Designing an antibody against a DUF3562 domain-containing protein

The binder covers a mostly helical surface of a DUF3562 domain-containing protein from Burkholderiaceae, where hydrophobic side chains lie among charged ones beside a short loop.

Target sequence: MTPTDASEVVQTIATETNTSSETVSKLYADTWAEFAENARIHDFVPLFVAKRVRATIKAGQKQPH

Starting antibody Fv: VH: QVQLVESGGGVVQPGRSLRLSCAASGFTFSIYSMHWVRQAPGKGLEWVALIEASNGATYYSDSVKGRFTISRDNSKNTLYLQLKSLRPDDTAVYYCVGYGYDRSLILKAHWGQGTLVTVSS VL: DIQMTQSPSSLSASIGDRVTITCRASRHDDSLLNWYQHKPGRAPKLLIYEADRLQAGVPSRFSGSGSGTDFTFTISSLQPEDFATYYCQQIRLGSSAFGGGTKVDIK

Folding the sequences together gives this model.
């Protein structure tokens, strides 16, 4: 678990998806907030957030035109 | 080197209690989500319980809820499982499993070799 | 209440065969899907995590795919050391479950 390294996670996703760090950072924070709405802090939340962020970016990259 | 060593298994009669221990070394135990997984003879793997690192929350499978209690002592790097009201179908090898991830979000899963609990009728 | 349906329960295959194993989760949600290899007398070994991510040191003939409720594990060219029982595992917030397992035997 790496709770202090959100910037590393953001940078890793940015590199993997060829997407700006700023874009990934905002999406990560927004997605994190969705998980936090359930009033739970769980060990695997960073993995679930990262998985969803990657999926959202991939869906956007398949947009027509 | 990462190591998880279970102990406390043995042969007991139905209705009795046992306490299993799992001693951890070679990794930062306090930040790992710790689980018990069992395998009955001739059967598949069955998740039993987990205890979270971040908040200490505990969760149990329906088959053991109300009878088993998972706990951890981070100062001793030790995970516990208290087994009460044991039944013959609790007979299994019990594995201690630690789940964590590194800064790149690569999942780490550490397994012990298991301890055998036999509940003989 | 998680249920993982893994198929087949067993299969026989020859060295060099492509082997495919499936798992289906009972619900859509955010979850982490792992694949394990388990040989008698040893602890289970994690091969694939997050459905399609290969663990370090695991040969590239192993792969995984899928999302949502349907997941697939593939061995592209079966080797002698691959005869084992394979399990899927789903990890959710506050719970986990294993599939029933698939025993892969030599034909």
């Amino acid at each position: 678990m790496t709770p202090t390294d959100a910037s590393e996670v953001v940078q890793t996703i940015a590199t993997e998806t060829n997407t700006s760090s700023e874009t990934v950072s905002k999406l990560y924070a927004d997605t994190w907030a969705e998980f936090a709405e359930n009033a739970r802090i769980h060990d695997f939340v960073p993995l679930f957030v990262a998985k969803r962020v990657r999926a959202t970016i991939k869906a956007g990259q398949k947009q027509p035109h | 080197q990462v190591q998880l060593v279970e102990s406390g298994g043995g042969v007991v009669q139905p209705g009795r209690s046992l306490r299993l221990s799992c001693a951890a070394s070679g990794f930062t135990f306090s930040i790992y989500s710790m689980h018990w997984v069992r395998q009955a003879p001739g059967k598949g793997l069955e998740w039993v319980a987990l205890i979270e690192a971040s908040n200490g929350a505990t969760y149990y499978s329906d088959s053991v809820k109300g009878r088993f209690t998972i706990s951890r002592d981070n100062s001793k790097n030790t995970l516990y499982l208290q087994l009460k009201s044991l039944r013959p179908d609790d007979t299994a090898v019990y594995y201690c499993v630690g789940y964590g991830y590194d800064r790149s979000l690569i999942l780490k899963a550490h397994w012990g070799q298991g301890t055998l609990v036999t509940v003989s009728s | 209440d998680i249920q993982m349906t893994q198929s087949p329960s067993s299969l026989s295959a020859s060295i060099g065969d492509r082997v495919t194993i499936t798992c289906r989760a009972s619900r859509h949600d955010d979850s982490l899907l792992n694949w394990y290899q388990h040989k008698p007398g040893r602890a289970p070994k994690l091969l694939i995590y997050e459905a399609d991510r290969l663990q370090a040191g695991v040969p590239s003939r192993f792969s995984g795919s899928g999302s949502g409720t349907d997941f697939t594990f593939t061995i592209s060219s079966l080797q002698p050391e691959d005869f084992a029982t394979y399990y899927c595992q789903q990890i959710r917030l506050g719970s986990s479950a294993f599939g029933g397992g698939t025993k892969v035997d030599i034909k």

Every structure and binding verdict here comes from computed models of the interface, and none is measured. Numbering runs sequentially along each chain. Binder residues are marked heavy or light, and unmarked residues belong to the target. Each design is made from the best so far, the incumbent, and only improvements are carried forward.

1. Light Asp30 touches Phe35 and Phe48 and forms a salt bridge with Arg52, while light Ile91 rests against Phe44. Do glutamate in place of the first and serine in place of the second improve binding, or are they a liability? They are a predicted liability. No reliable pose emerges, though serine plausibly offers Phe44 too little hydrophobic surface.

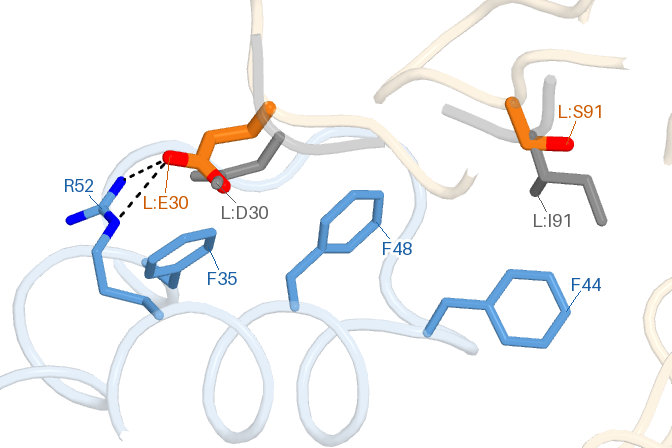
Light Glu30 and Ser91 (orange) replace aspartate and isoleucine (gray), shown with target Phe35, Phe44, Phe48 and Arg52 (blue). Dashes in these pictures mark polar contacts in a single prediction; a bond that most other predictions lack is treated as absent in the text.

2. Aspartate goes in place of heavy Glu52, which hydrogen-bonds to His42 and touches Asp43, and arginine in place of heavy Leu105, which contacts Val9, Pro46 and Leu47. Is recognition of the target compromised? Yes, according to the prediction. The pose is uncertain, but a charge among those nonpolar residues may be costly.

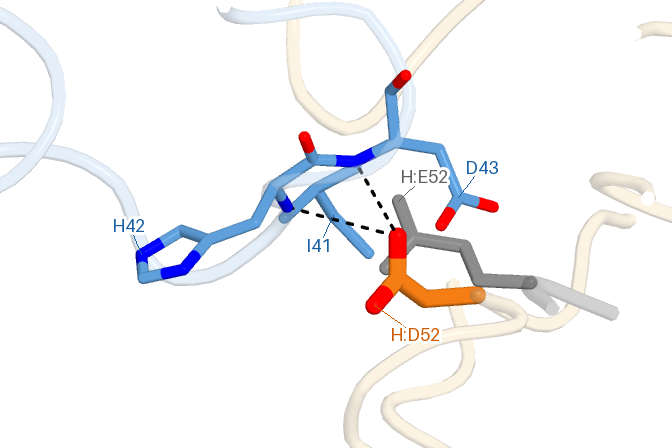
Aspartate in place of heavy Glu52, with target Ile41, His42 and Asp43.

3. This design has glycine in place of heavy Arg103, which pairs with Glu8, and isoleucine in place of light Asp29, which has no stable target contact. Is it predicted to improve on the incumbent? No, it is a step backward. Losing the salt bridge is a reasonable explanation, with no dependable structure to confirm it.

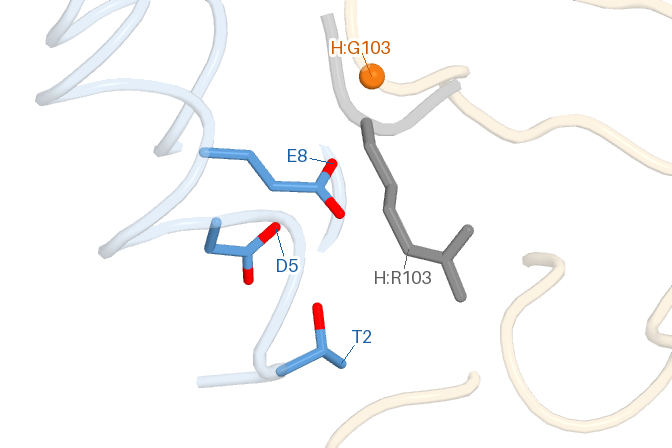
Glycine in place of heavy Arg103, with target Thr2, Asp5 and Glu8.

4. Heavy Ser33 touches Asp43, and heavy Ser54 hydrogen-bonds to Asp43 and the Ile41 backbone. Does histidine in place of each help binding or hinder it? It hinders predicted binding. The geometry is unresolved, but two added rings may crowd Asp43.

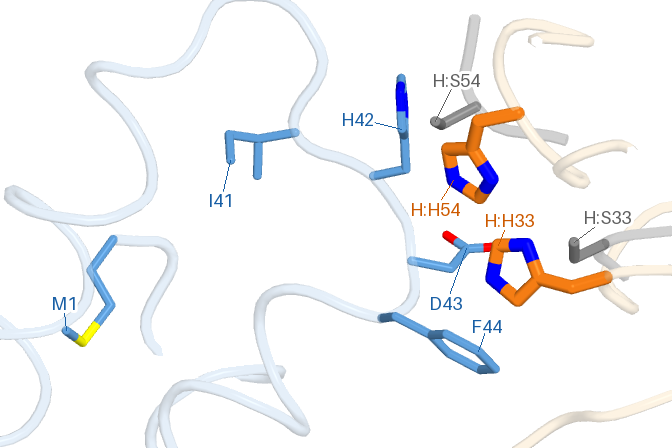
Histidines in place of heavy Ser33 and Ser54, with target Ile41 through Phe44.

5. Heavy Ile31 contacts Met1, and light Gly94 grazes His42. Do leucine and glutamate in their respective places compromise recognition? No, predicted recognition is about the same, and the incumbent stays. These positions may be tolerant, although the new contacts cannot be placed reliably.

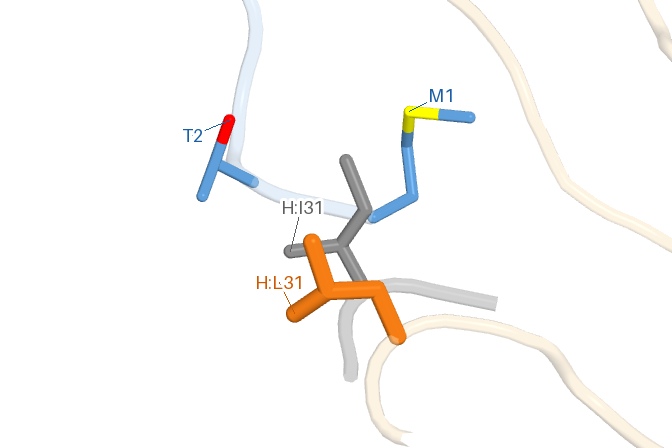
Leucine in place of heavy Ile31, with target Met1 and Thr2.

6. Heavy Tyr101 contacts Met1, Phe44, Pro46 and Leu47 and hydrogen-bonds to the Asp43 backbone, while light Glu50 pairs with Arg54. Would you expect an improvement from phenylalanine and aspartate in their respective places? Yes, one is predicted, and both are kept. The ring retains Phe44, Pro46 and Leu47, suggesting that the hydroxyl is dispensable, while the shorter acid forms its salt bridge with Lys51. Either mutation could supply the gain.

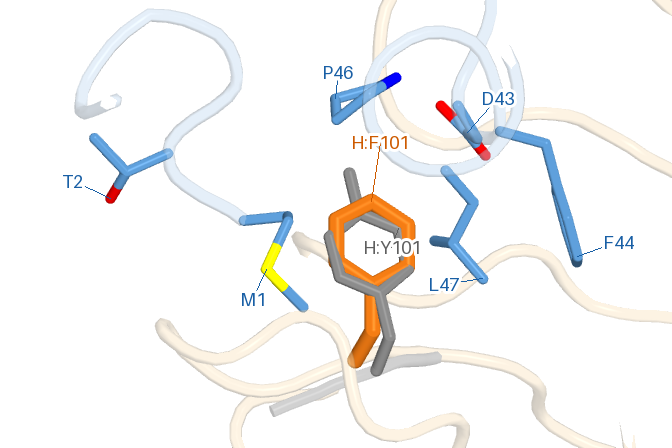
Phenylalanine in place of heavy Tyr101, with target Asp43, Phe44, Pro46 and Leu47.

7. Glutamine goes in place of both heavy Glu52, against His42 and Asp43, and light Asp30, against Phe35, Phe48 and Arg52. Is this an asset or a liability? Neither: it is predicted to be neutral, and is not kept. The His42 hydrogen bond and aromatic contacts survive. Relief of repulsion near Asp43 may offset the lost Arg52 salt bridge.

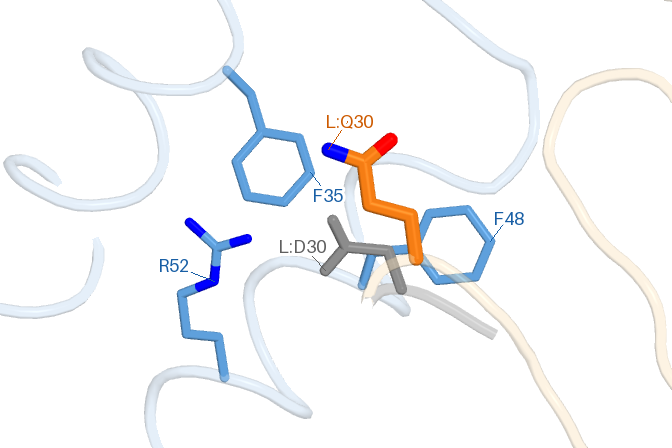
Glutamine in place of light Asp30, with target Phe35, Phe48 and Arg52.

8. Light Ser31 hydrogen-bonds through its backbone to Lys51, and light Arg53 pairs with Glu16 while lying near the like-charged Arg54. Do arginine in place of the first and lysine in place of the second compromise recognition? Yes, modelled recognition suffers. The new arginine only brushes Phe48 and Lys51, and the lysine finds no steady partner. The lost polar contacts probably outweigh a new one between light Leu93 and Phe35.

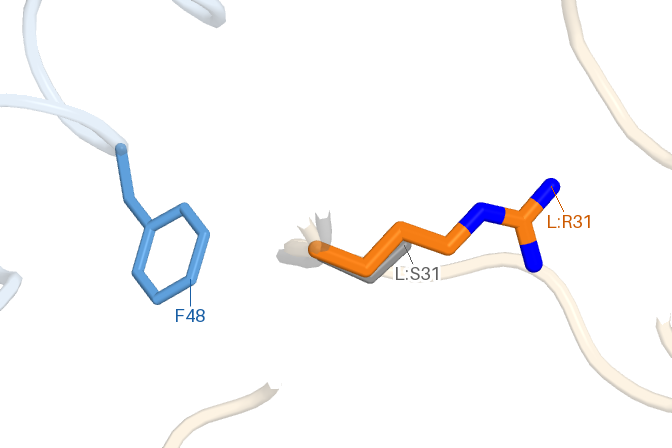
Arginine in place of light Ser31, with target Phe48.

9. Next comes aspartate in place of heavy Glu52, beside His42 and Asp43, with phenylalanine in place of heavy Tyr59, which scarcely reaches His42. Is this predicted to beat the incumbent? Yes, and both mutations carry forward. Aspartate keeps the same contacts and phenylalanine settles against His42, though heavy Leu107 loosens from Phe44. The ring contact may help, and the second design's setback now looks more attributable to its arginine.

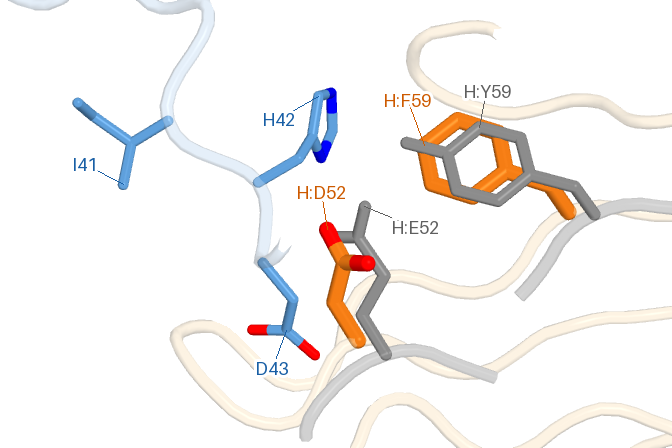
Heavy Asp52 and Phe59 in place of glutamate and tyrosine, with target Ile41, His42 and Asp43.

10. Glutamate returns in place of heavy Asp52, against His42 and Asp43, with proline in place of heavy Ala109, which lacks a steady target contact. Does binding improve, or is the pair a liability? It is a computed liability. The acid keeps its partners and heavy Phe101 gains Phe44, but heavy Ser33 loses Phe44, heavy Arg103 loses Met1, and heavy Ser104 loses a hydrogen bond to Glu8. Proline may reshape the third heavy loop, or the longer acid may fit less well.

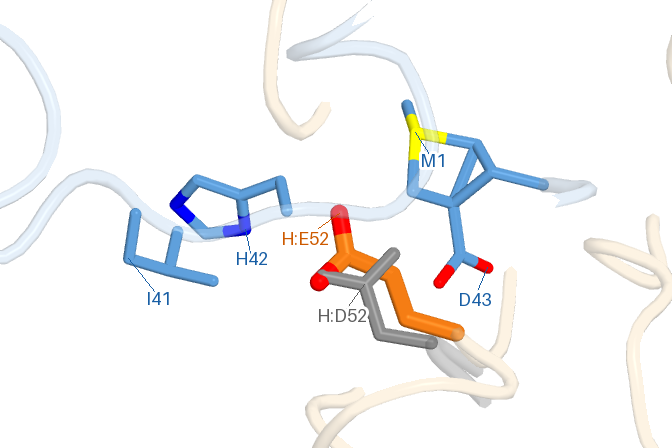
Glutamate in place of heavy Asp52, with target Ile41, His42 and Asp43.

11. Heavy Leu105 now touches Met1, Val9, Pro46 and Leu47, and light Arg53 lies near Arg54. Do phenylalanine and glycine in their respective places compromise recognition? Yes, predicted recognition declines. The ring reaches Ala50 but leaves Met1. Other contacts come and go, including the loss of the backbone hydrogen bond from heavy Ser54 to Asp43, so the extra bulk may shift the binder.

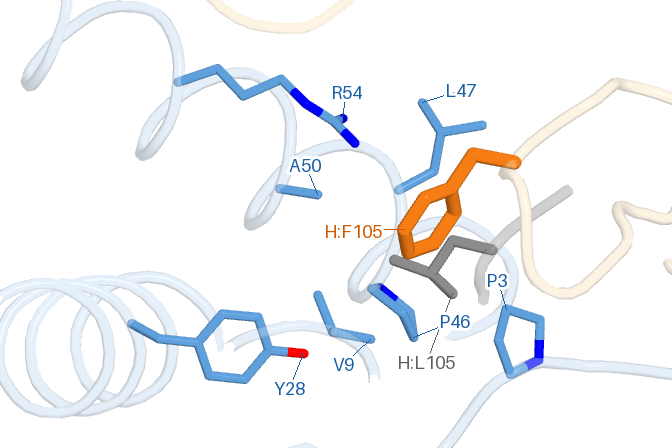
Phenylalanine in place of heavy Leu105, with target Val9, Pro46, Leu47 and Ala50.

12. Consider tryptophan in place of heavy Leu107, which skims Phe44 and Leu47, and isoleucine in place of light Ser96, which has no lasting target contact. Is this a predicted improvement? Yes, and it becomes the incumbent. Tryptophan lies against Phe44 and Leu47, while the isoleucine and heavy Leu50 meet Ile41. Heavy Phe59 reaches Arg40 and light Leu93 reaches Ala39. Broader hydrophobic coverage probably outweighs losses at Met1, Glu8 and Asp43.

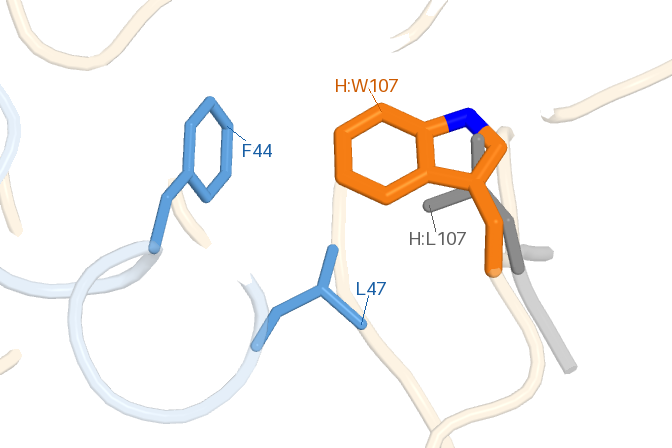
Tryptophan in place of heavy Leu107, with target Phe44 and Leu47 and the old binder overlaid on the new pose.

13. Glutamine goes in place of heavy Tyr99, which contacts Phe44, and glutamate in place of light Ile91, which contacts Phe44 and Phe48. Do they improve binding, or are they a liability? They are a large predicted liability. No trustworthy pose results, but polar groups probably pay heavily to shed water beside these aromatic rings.

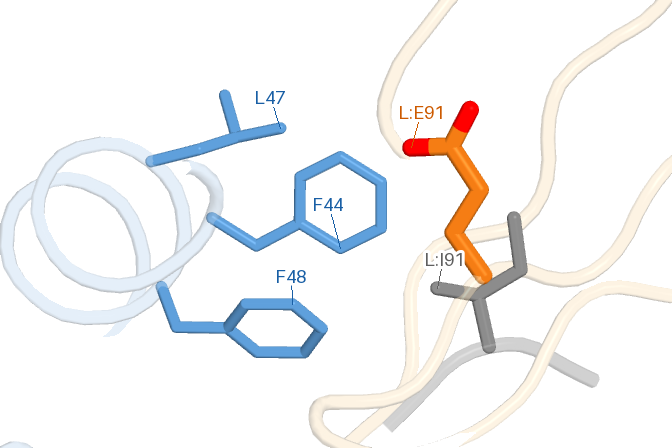
Glutamate in place of light Ile91, with target Phe44, Leu47 and Phe48.

14. Heavy Ser54 hydrogen-bonds to Asp43 through both side chain and backbone, and light Gly94 grazes Arg40. Do isoleucine and valine in their respective places compromise recognition? No, predicted recognition improves, and both are kept. Isoleucine preserves the backbone bond and leans on Asp43, valine brushes Asn38 and Arg40, and light Leu32 loses Leu47. Added packing may compensate for the missing hydroxyl, though neither mutation is tested alone.

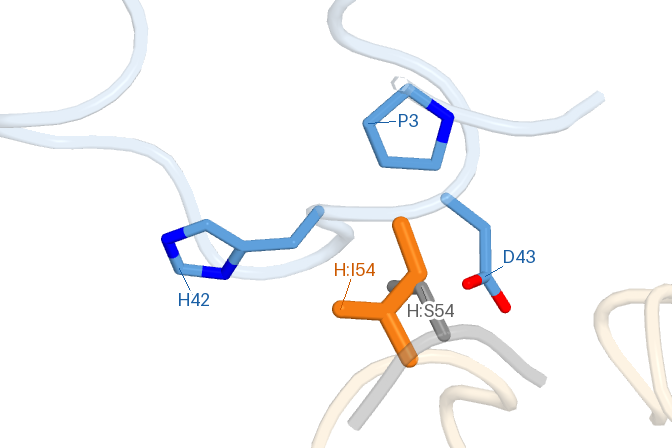
Isoleucine in place of heavy Ser54, with target Pro3, His42 and Asp43.

15. Arginine goes in place of heavy Ser33, against Asp43 and Phe44, and glycine in place of light Asp30, which touches Phe35 and pairs with Arg52. Is this predicted to improve on the incumbent? No, it is a large step backward, with no reliable pose. Arginine may be too bulky despite the nearby acid, while glycine gives up both packing and charge.

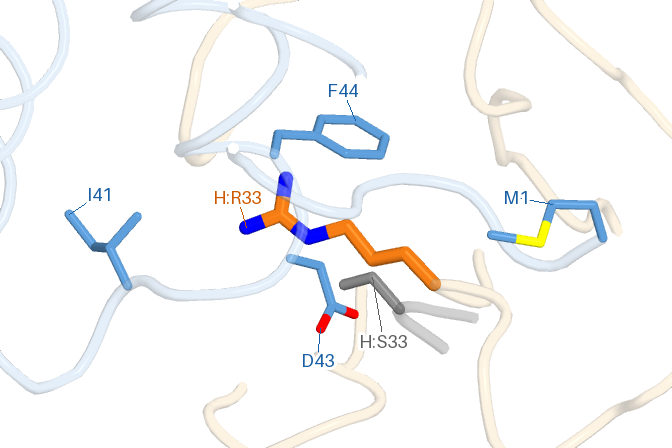
Arginine in place of heavy Ser33, with target Ile41, Asp43 and Phe44.

The fourteenth design is the best overall, predicted to be far better than the start, with moderate confidence in its interface. It carries heavy Asp52, Ile54, Phe59, Phe101 and Trp107, and light Asp50, Val94 and Ile96.

Final sequence: VH: QVQLVESGGGVVQPGRSLRLSCAASGFTFSIYSMHWVRQAPGKGLEWVALIDAINGATFYSDSVKGRFTISRDNSKNTLYLQLKSLRPDDTAVYYCVGYGFDRSLIWKAHWGQGTLVTVSS VL: DIQMTQSPSSLSASIGDRVTITCRASRHDDSLLNWYQHKPGRAPKLLIYDADRLQAGVPSRFSGSGSGTDFTFTISSLQPEDFATYYCQQIRLVSIAFGGGTKVDIK

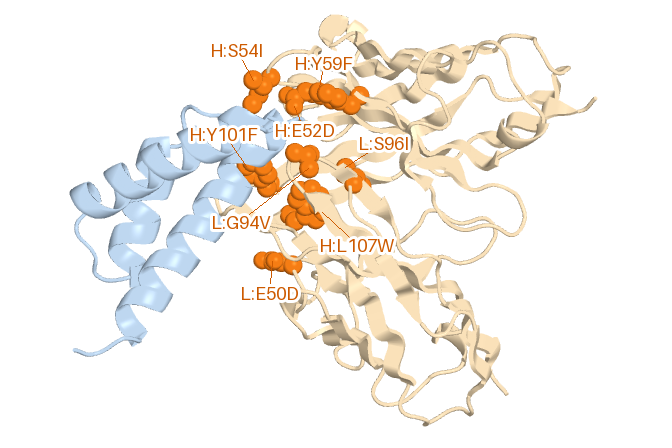
The final complex, with the target pale blue, the binder pale orange and mutated side chains as orange spheres.

The predictions favor a hydrophobic cover for Phe44, Pro46, Leu47 and Phe48, built from aromatic rings at heavy 99, 101 and 107 and aliphatic side chains at light 32, 91 and 93. Heavy Leu50 and light Ile96 extend it to Ile41, and heavy Phe59 rests on Arg40. Around His42 and Asp43, they favor a small residue at heavy 33, a short hydrogen-bonding one at heavy 52, and backbone hydrogen bonds from heavy 53 and 54. Salt bridges join heavy Arg103 to Glu8, light Asp50 to Lys51 and light Asp30 to Arg52, although the last may be dispensable.

The predictions disfavor polar replacements at heavy 99 and light 91, bulk at heavy 33, arginine or phenylalanine at heavy 105, and loss of the arginine at heavy 103 or light 53. Because the mutations come in pairs, each preference for a single position remains an inference.